# Side-chain chemistry of a minibinder against ribonuclease VapC

This site on ribonuclease VapC from Micromonosporaceae poses a mixed chemical problem. Leucines and a tryptophan offer nonpolar surface, but they lie among arginines and acidic residues whose charges are costly to remove from water. A binder must accommodate both.

Target sequence: MTPPPGLYLIDTSAWGRLRQPIVGKRILALLEERLAATCLPLDLEDGRSARDFRNAMTIRARRAELMIDLPITPAVATRARDLQLALTARGHHRAASPVDLMVAASAAEYAATVLHYDRDFDLLAEVGGPRSEWVSPPGTLA

Starting 92-residue minibinder: MSIFLKYLRKFVDNDDEISDDEFYDMMLQDLIEENKDNPVIRDQLIAILENKDLSDKELKKAFKKILKHVDELGIDDDVYDRVEFIMEIFIP

The predicted pose of the binder on its target:
């Protein structure tokens, strides 16, 4: 069963800026419309901020309630490897972290858009990565 | 609906009317009033509201102590979740 069309995979660079009004407004709209998505690398990255076990369980339950999970499949793994090679061909293999590669590969596989505040997703789009969207124009947020 | 989504909506809806600091203070004031019969929790929240010189590290420690007491006293999970929302949004 495939996920619905029109999903936004919410990168940590956008989620981490929720208290900035333009970001909070954009993400809230996606959450309320059931258009916000996550994937395992993002869940694990966000989980690193947990204070203790109870907080970790709260974070996990909240993300599962609010976002549609995009499963990591062998096809996603293959696409992540291919994206890294494509960046390497342009001399940019160090520009995208393993998390960014997995996020981009997941979004591309499921035809989702990455919502972010991280220039690395522009580079990934140039080498056949997914569509991506700055949650606010570059240089407008801290 | 989840407490997180409820308070994120309130935060977004108030953006044009009050500052982030005013929203933070309002959340603390509501929690203080709702816990007026819980002197330990109430007094800890008042101390945070009245002390604007606390560092982020000191604030995290103060809120963690409140969460511990909320657990120990068996206070409503709504209170716990609202404190967690404050920490997530306002305390990096």
């Amino acid at each position: 069963m495939t996920p619905p069309p029109g999903l936004y995979l919410i990168d940590t660079s956008a989620w981490g800026r929720l208290r900035q009004p333009i970001v909070g407004k954009r993400i809230l709209a996606l959450l309320e419309e059931r258009l916000a998505a996550t994937c395992l690398p993002l869940d694990l990255e966000d989980g690193r901020s947990a204070r203790d076990f109870r907080n970790a369980m709260t974070i996990r339950a909240r993300r599962a309630e609010l976002m549609i999970d995009l499963p990591i499949t062998p096809a996603v793994a293959t696409r992540a490897r291919d994206l890294q090679l494509a960046l390497t061909a342009r001399g940019h293999h160090r520009a995208a972290s393993p998390v960014d590669l997995m996020v981009a590969a997941s979004a591309a596989e499921y035809a989702a858009t990455v919502l972010h505040y991280d220039r690395d997703f522009d580079l990934l789009a140039e080498v056949g990565g997914p569509r991506s969207e700055w949650v606010s124009p570059p240089g407008t947020l801290a | 609906m989840s407490i997180f989504l409820k308070y994120l909506r309130k935060f977004v809806d108030n953006d044009d009317e009050i500052s982030d600091d005013e929203f933070y203070d309002m959340m603390l004031q509501d929690l203080i009033e709702e816990n007026k019969d819980n002197p330990v929790i109430r007094d800890q929240l008042i101390a945070i509201l009245e002390n604007k010189d606390l560092s982020d590290k000191e604030l995290k420690k103060a809120f963690k102590k409140i969460l511990k007491h909320v657990d120990e006293l068996g206070i409503d999970d709504d209170v716990y979740d609202r404190v967690e929302f404050i920490m997530e949004i306002f305390i990096p």

All structures, and all verdicts on whether binding rises, falls or holds, come from computation rather than measurement. Each mutant is made from the running best, initially the starting design, and its edits are discarded unless stated otherwise. Edited residues belong to the binder, and their contact partners to the target.

## 1. Positions 67 and 84

The first mutant combines p.Leu67Phe and p.Glu84Lys. Leu67 in helix 4 grazes target Arg51, while Glu84 in helix 5 salt-bridges Arg51 and hydrogen-bonds to Asn55. Predicted affinity decreases. Phe67 rests against Arg51, but Lys84 keeps neither polar interaction, and binder Met87 loses Arg51. A positive charge among target arginines is the likely liability.

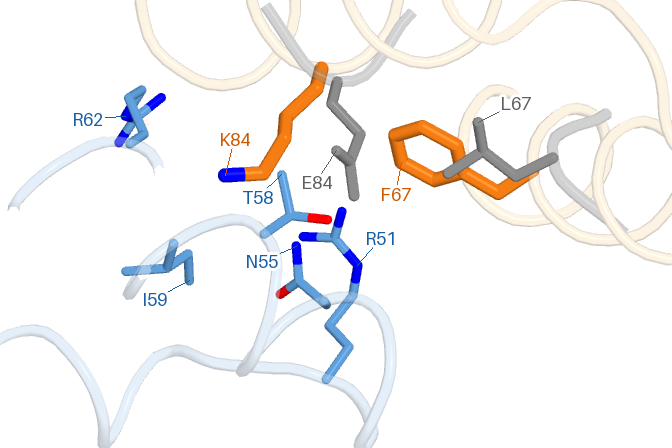
Edits p.Glu84Lys and p.Leu67Phe near Arg51, Asn55 and Arg62, with old side chains gray, new ones orange and target residues blue. Each close-up shows one of several predicted models, with close polar atoms joined by dashes; a bond that most other predictions lack is treated as absent in the text.

## 2. Positions 2, 4 and 80

Here p.Ser2Tyr, p.Phe4Trp and p.Tyr80Asp come together. Ser2 brushes target Glu65 and Leu66, Phe4 nestles among Trp15, Leu18, Arg62 and Leu66, and Tyr80 lies against Arg54. The combination is predicted to be harmless. Trp4 keeps every partner except Trp15, while Tyr2 and Asp80 hold none, suggesting some tolerance at these positions.

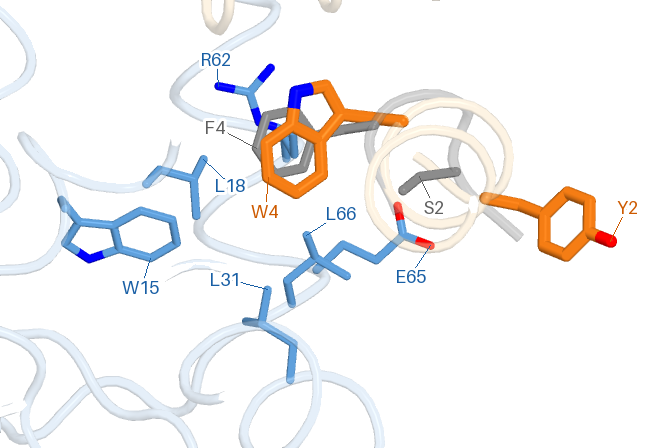
Edits p.Phe4Trp and p.Ser2Tyr near target Trp15, Leu18, Arg62 and Leu66.

## 3. Position 11

In helix 1, p.Phe11Ala removes a ring that lies against target Arg19. The mutant is less likely to bind, by the model. Ala11 makes no lasting contact, so the ring probably supplies useful packing against the arginine.

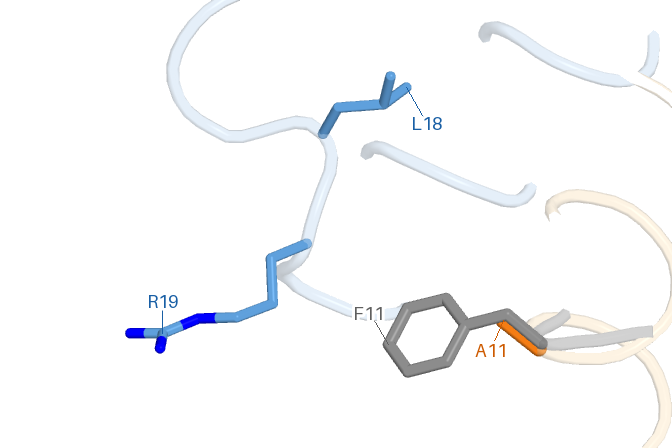
Edit p.Phe11Ala beside target Leu18 and Arg19.

## 4. Positions 5 and 88

The edits p.Leu5Phe and p.Glu88Lys replace a leucine touching target Leu31 and Leu66 and a glutamate paired with Arg62. Together they are predicted to be harmful. Phe5 trades Leu66 for Leu28 and Glu32, and Lys88 forfeits the salt bridge. Either the shifted packing or the added positive charge could be responsible.

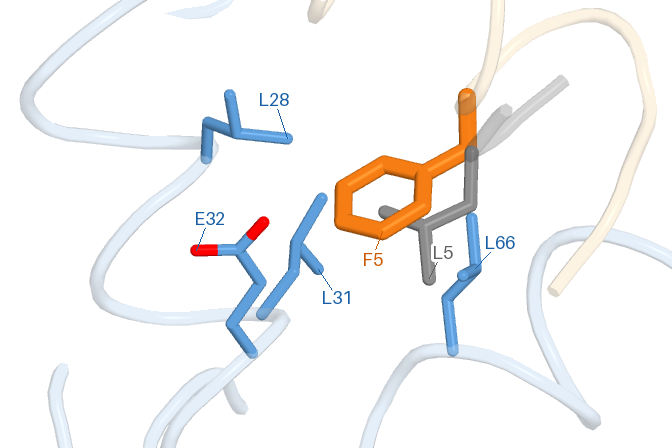
Edit p.Leu5Phe among target Leu28, Leu31, Glu32 and Leu66.

## 5. Position 11

With p.Phe11Val, a branched side chain replaces the ring on target Arg19. Predicted affinity decreases sharply. Val11 scarcely reaches Arg19, and binder Ile89 loses target Leu18. Valine's poor helix propensity may explain why it fares worse than alanine.

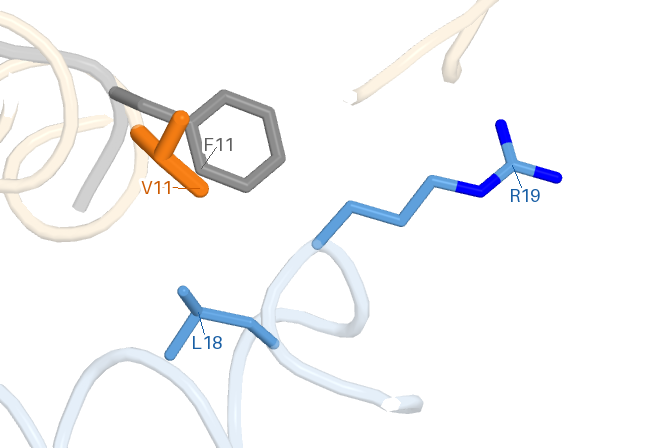
Edit p.Phe11Val beside target Leu18 and Arg19.

## 6. Positions 5, 12 and 15

Helix 1 receives p.Leu5Lys, p.Val12Thr and p.Asp15Glu. Leu5 contacts target Leu31 and Leu66, Val12 covers Gly24, Lys25 and Leu28, and Asp15 meets Pro21. By the model, this mutant is far less likely to bind. It cannot be placed reliably on the target, plausibly because two nonpolar contact residues become polar.

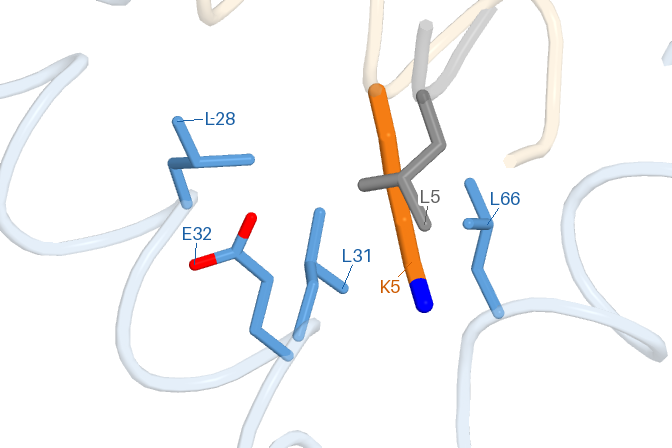
Edit p.Leu5Lys with target Leu28, Leu31 and Leu66.

## 7. Positions 87 and 90

In helix 5, p.Met87Asp and p.Phe90Ala replace a methionine resting on target Arg51 and a ring skimming Arg19. Predicted affinity falls steeply. Asp87 gains a salt bridge to Arg51, while Ala90 has no stable partner. The ion pair may not repay the cost of dehydrating aspartate, or the missing ring may matter.

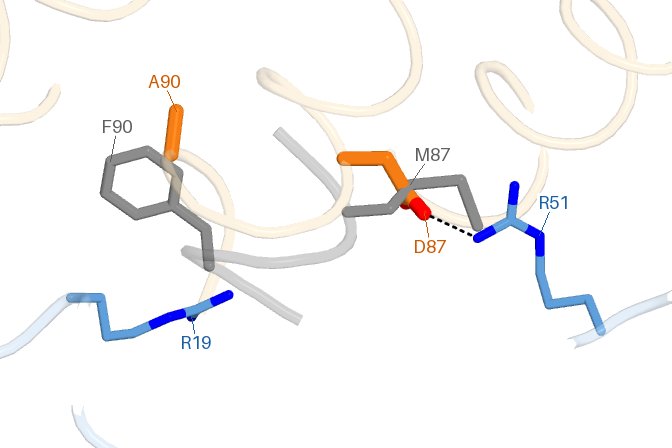
Edits p.Met87Asp and p.Phe90Ala near target Arg51 and Arg19.

## 8. Position 15

The edit p.Asp15Ser removes a charge lying against target Pro21. It is predicted to be helpful, and the mutant becomes the running best. Ser15 still touches Pro21, binder Asp16 now pairs with target Lys25, and binder Asp20 and Asp21 engage target Arg19. A small neutral residue may let these neighbouring acids settle against their partners.

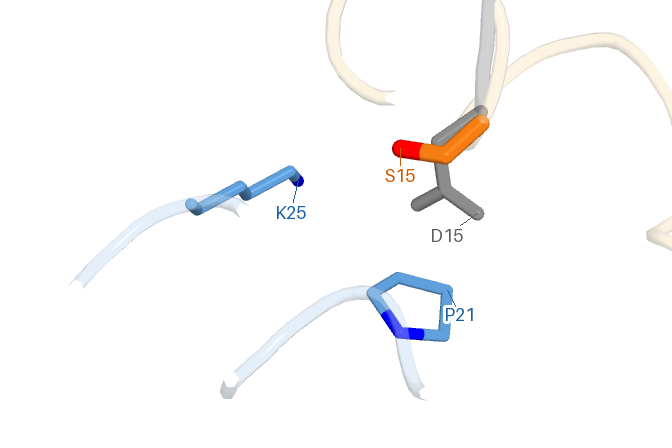
Edit p.Asp15Ser beside target Pro21 and Lys25.

## 9. Positions 2 and 67

The edits p.Ser2Asn and p.Leu67Asp alter marginal contacts, Ser2 with target Glu65 and Leu66, and Leu67 with Arg51. Predicted affinity increases, and both edits are carried forward. Asn2 hydrogen-bonds to Glu65 and lies against it and Leu66, whereas Asp67 holds no contact. The asparagine seems the likelier contributor, although it is not tested alone.

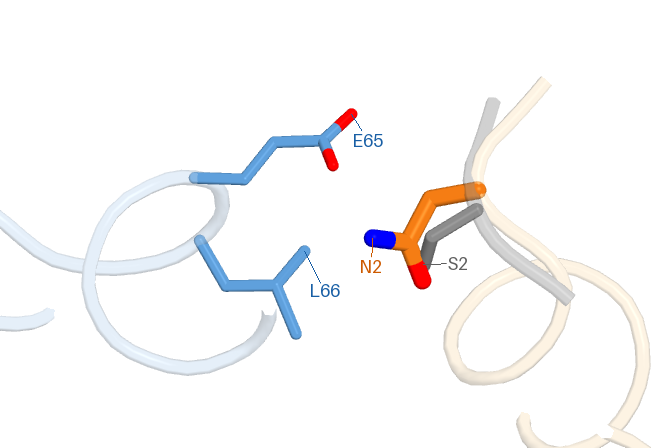
Edit p.Ser2Asn beside target Glu65 and Leu66.

## 10. Position 71

In helix 4, p.Asp71Asn neutralizes a residue salt-bridged to target Arg54. Predicted affinity is essentially unchanged. Asn71 keeps the packing and forms a hydrogen bond to Arg54, which apparently substitutes for the ion pair.

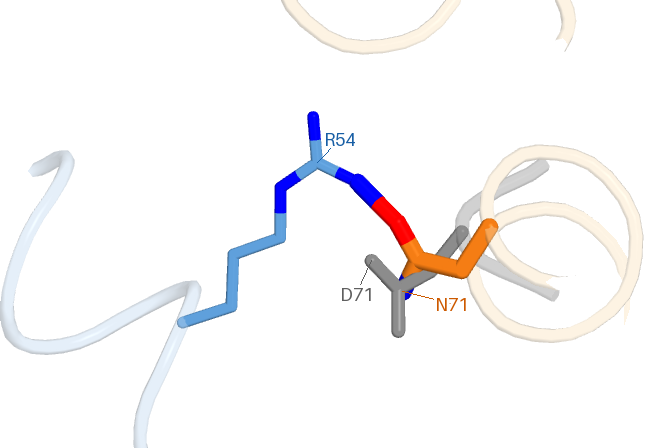
Edit p.Asp71Asn beside target Arg54.

## 11. Positions 11 and 87

The edits p.Phe11Tyr and p.Met87Ser introduce hydroxyls where the binder rests on target Arg19 and Arg51, respectively. The model makes binding less likely. Tyr11 hydrogen-bonds to the Arg19 backbone and Ser87 to Arg51, but binder Asp21 and Phe90 lose their polar links to Arg19. Those losses may outweigh the new bonds.

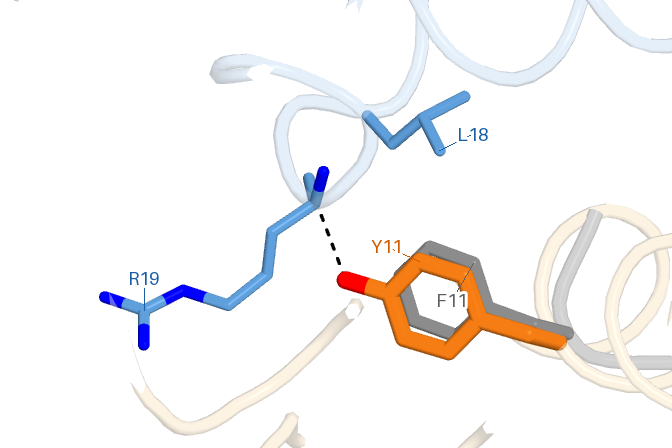
Edit p.Phe11Tyr beside target Leu18 and Arg19.

## 12. Positions 8, 67 and 84

This mutant carries p.Leu8Pro, p.Asp67Asn and p.Glu84Gly. Leu8 sits against target Leu18 and Leu28, Asp67 lacks a partner, and Glu84 now only skims Arg51, Asn55, Thr58 and Arg62. The set is predicted to be very harmful. No dependable binding geometry emerges, perhaps because proline and glycine destabilize helices 1 and 5.

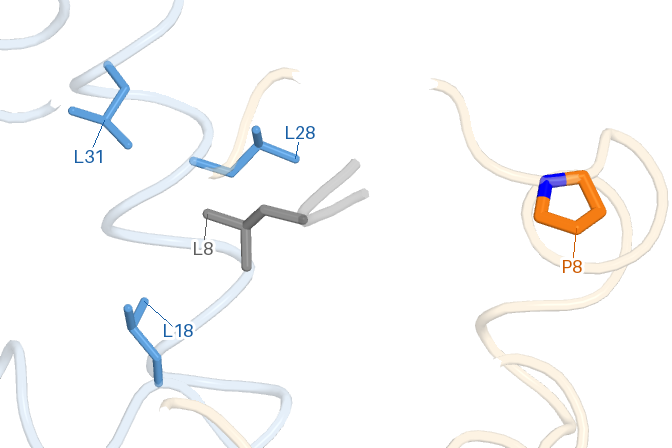
Edit p.Leu8Pro, laid onto the earlier design's pose, near target Leu18, Leu28 and Leu31.

## 13. Position 90

The edit p.Phe90Ile replaces a residue that now touches target Arg19 and binds it through a backbone hydrogen bond. Predicted affinity holds about level. Ile90 loses both contacts, but the backbone of binder Ile89 bonds to Arg19 instead, possibly compensating.

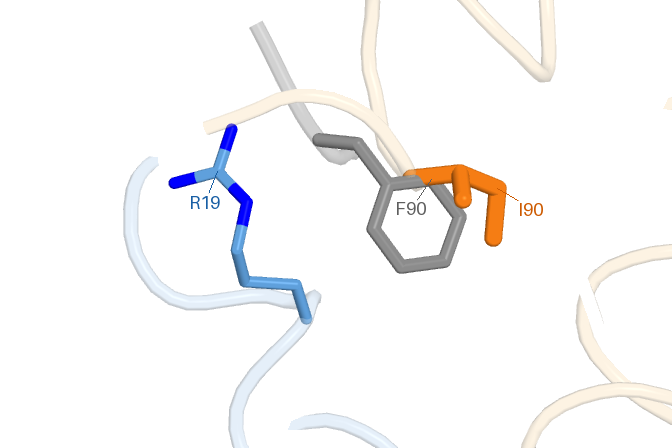
Edit p.Phe90Ile beside target Arg19.

## 14. Positions 8, 16 and 20

Here p.Leu8Trp accompanies p.Asp16Gln and p.Asp20Tyr. Leu8 contacts target Leu18 and Leu28, while the aspartates pair with Lys25 and Arg19, respectively. A large decrease in predicted affinity follows. Trp8 additionally reaches Arg19 and Gly24, yet both salt bridges vanish, as does that of binder Asp21, and binder Phe4 loses target Trp15. Crowding and lost charge pairing are both plausible causes.

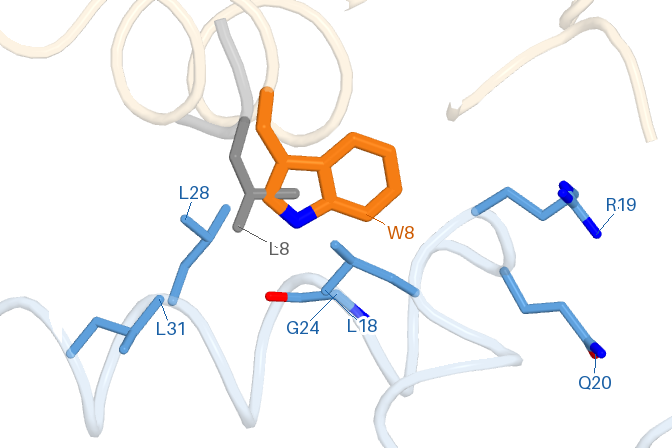
Edit p.Leu8Trp among target Leu18, Arg19, Gly24 and Leu28.

## 15. Positions 9, 20 and 84

The edits p.Arg9Met, p.Asp20Leu and p.Glu84Ser remove three charges. Arg9 pairs with target Glu32 and Asp20 with Arg19, while Glu84 lies loosely near Arg51. The model finds the set harmless. Met9 and Leu20 keep packing against Leu28 and Arg19, and Ser84 hydrogen-bonds to Arg51, which may offset the lost salt bridges.

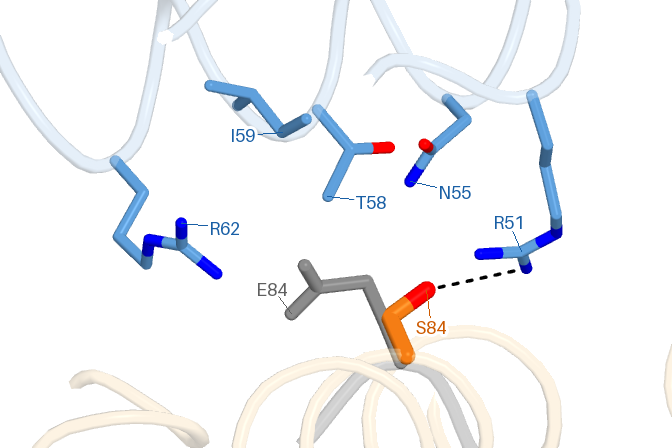
Edit p.Glu84Ser near target Arg51, Asn55 and Arg62.

## 16. Positions 67, 87 and 88

This mutant combines p.Asp67Phe, p.Met87Ser and p.Glu88Ile. Asp67 has no partner, Met87 rests on target Arg51, and Glu88 bonds to Trp15 and Arg62 but lies near Asp46. Binding becomes more likely, by the model, and all three edits enter the running best. Phe67 covers Arg51 as Ser87 withdraws, binder Tyr80 hydrogen-bonds to that arginine, and Ile88 grazes Leu18 and Arg62. Relief of repulsion from target Asp46 may contribute alongside this repacking, but no edit is isolated.

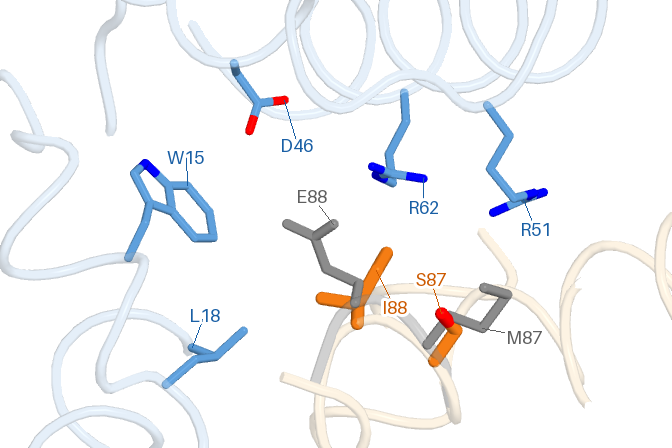
Edits p.Glu88Ile and p.Met87Ser near target Trp15, Asp46, Arg51 and Arg62.

## 17. Positions 5, 77 and 90

The edits are p.Leu5Val, p.Asp77Phe and p.Phe90Tyr. Leu5 spans target Leu31 and Leu66, Asp77 pairs with Arg54, and Phe90 touches Arg19. Predicted affinity decreases greatly. Val5 reaches only Leu31 and Phe77 gives up the salt bridge, while Tyr90 retains its contact. Because mutant 2 tolerates losing the same Leu66 and Arg54 interactions, contacts alone do not explain the drop.

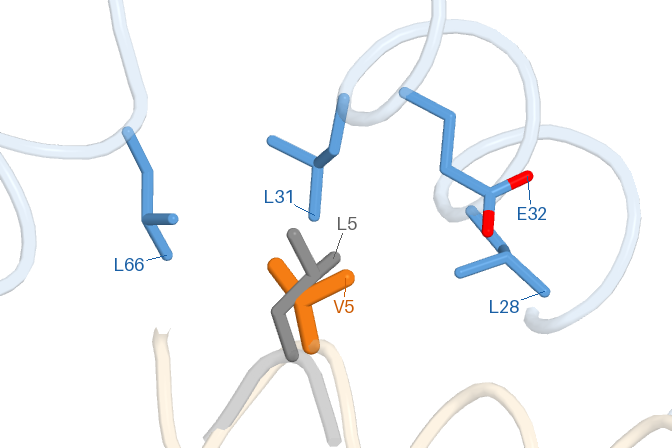
Edit p.Leu5Val among target Leu28, Leu31 and Leu66.

## The resulting design and its lessons

The overall best is mutant 16, which by the model is far more likely to bind than the start and has a confidently predicted interface. Its net edits are p.Ser2Asn, p.Asp15Ser, p.Leu67Phe, p.Met87Ser and p.Glu88Ile.

Final sequence: MNIFLKYLRKFVDNSDEISDDEFYDMMLQDLIEENKDNPVIRDQLIAILENKDLSDKELKKAFKKIFKHVDELGIDDDVYDRVEFISIIFIP

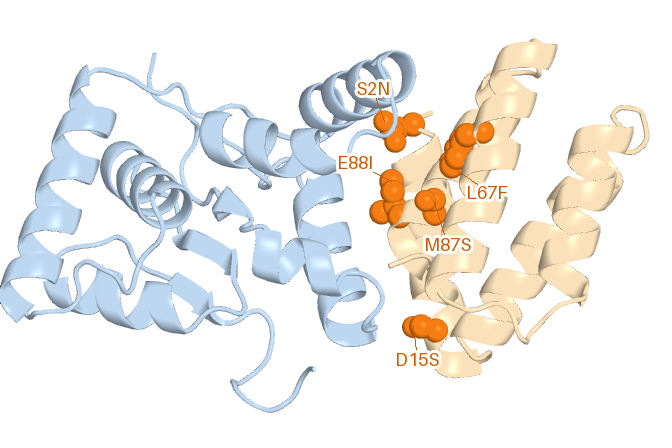
The final complex, with the target pale blue, the binder pale orange and side chains differing from the start as orange spheres.

The predictions favor a nonpolar face on binder helix 1, where Phe4, Leu5, Leu8 and Val12 cover the target's leucines and Phe11 lies against Arg19. The evidence is most direct for Phe11, since the others change only in combination. Around this face, they favor a small neutral residue at 15, nearby acids facing target Arg19 and Lys25, and probably a compact hydrogen-bond donor at 2.

Helices 4 and 5 appear more adaptable. There the predictions favor Phe67 against target Arg51 together with Ser87 and an uncharged Ile88, and accept acidic or neutral polar residues at 71 and 84. They argue against shrinking Phe11 and, less directly, against replacing Leu5 or Leu8, introducing helix breakers, or pointing lysines at the target's arginines. An extra hydrogen bond or salt bridge does not by itself raise predicted affinity.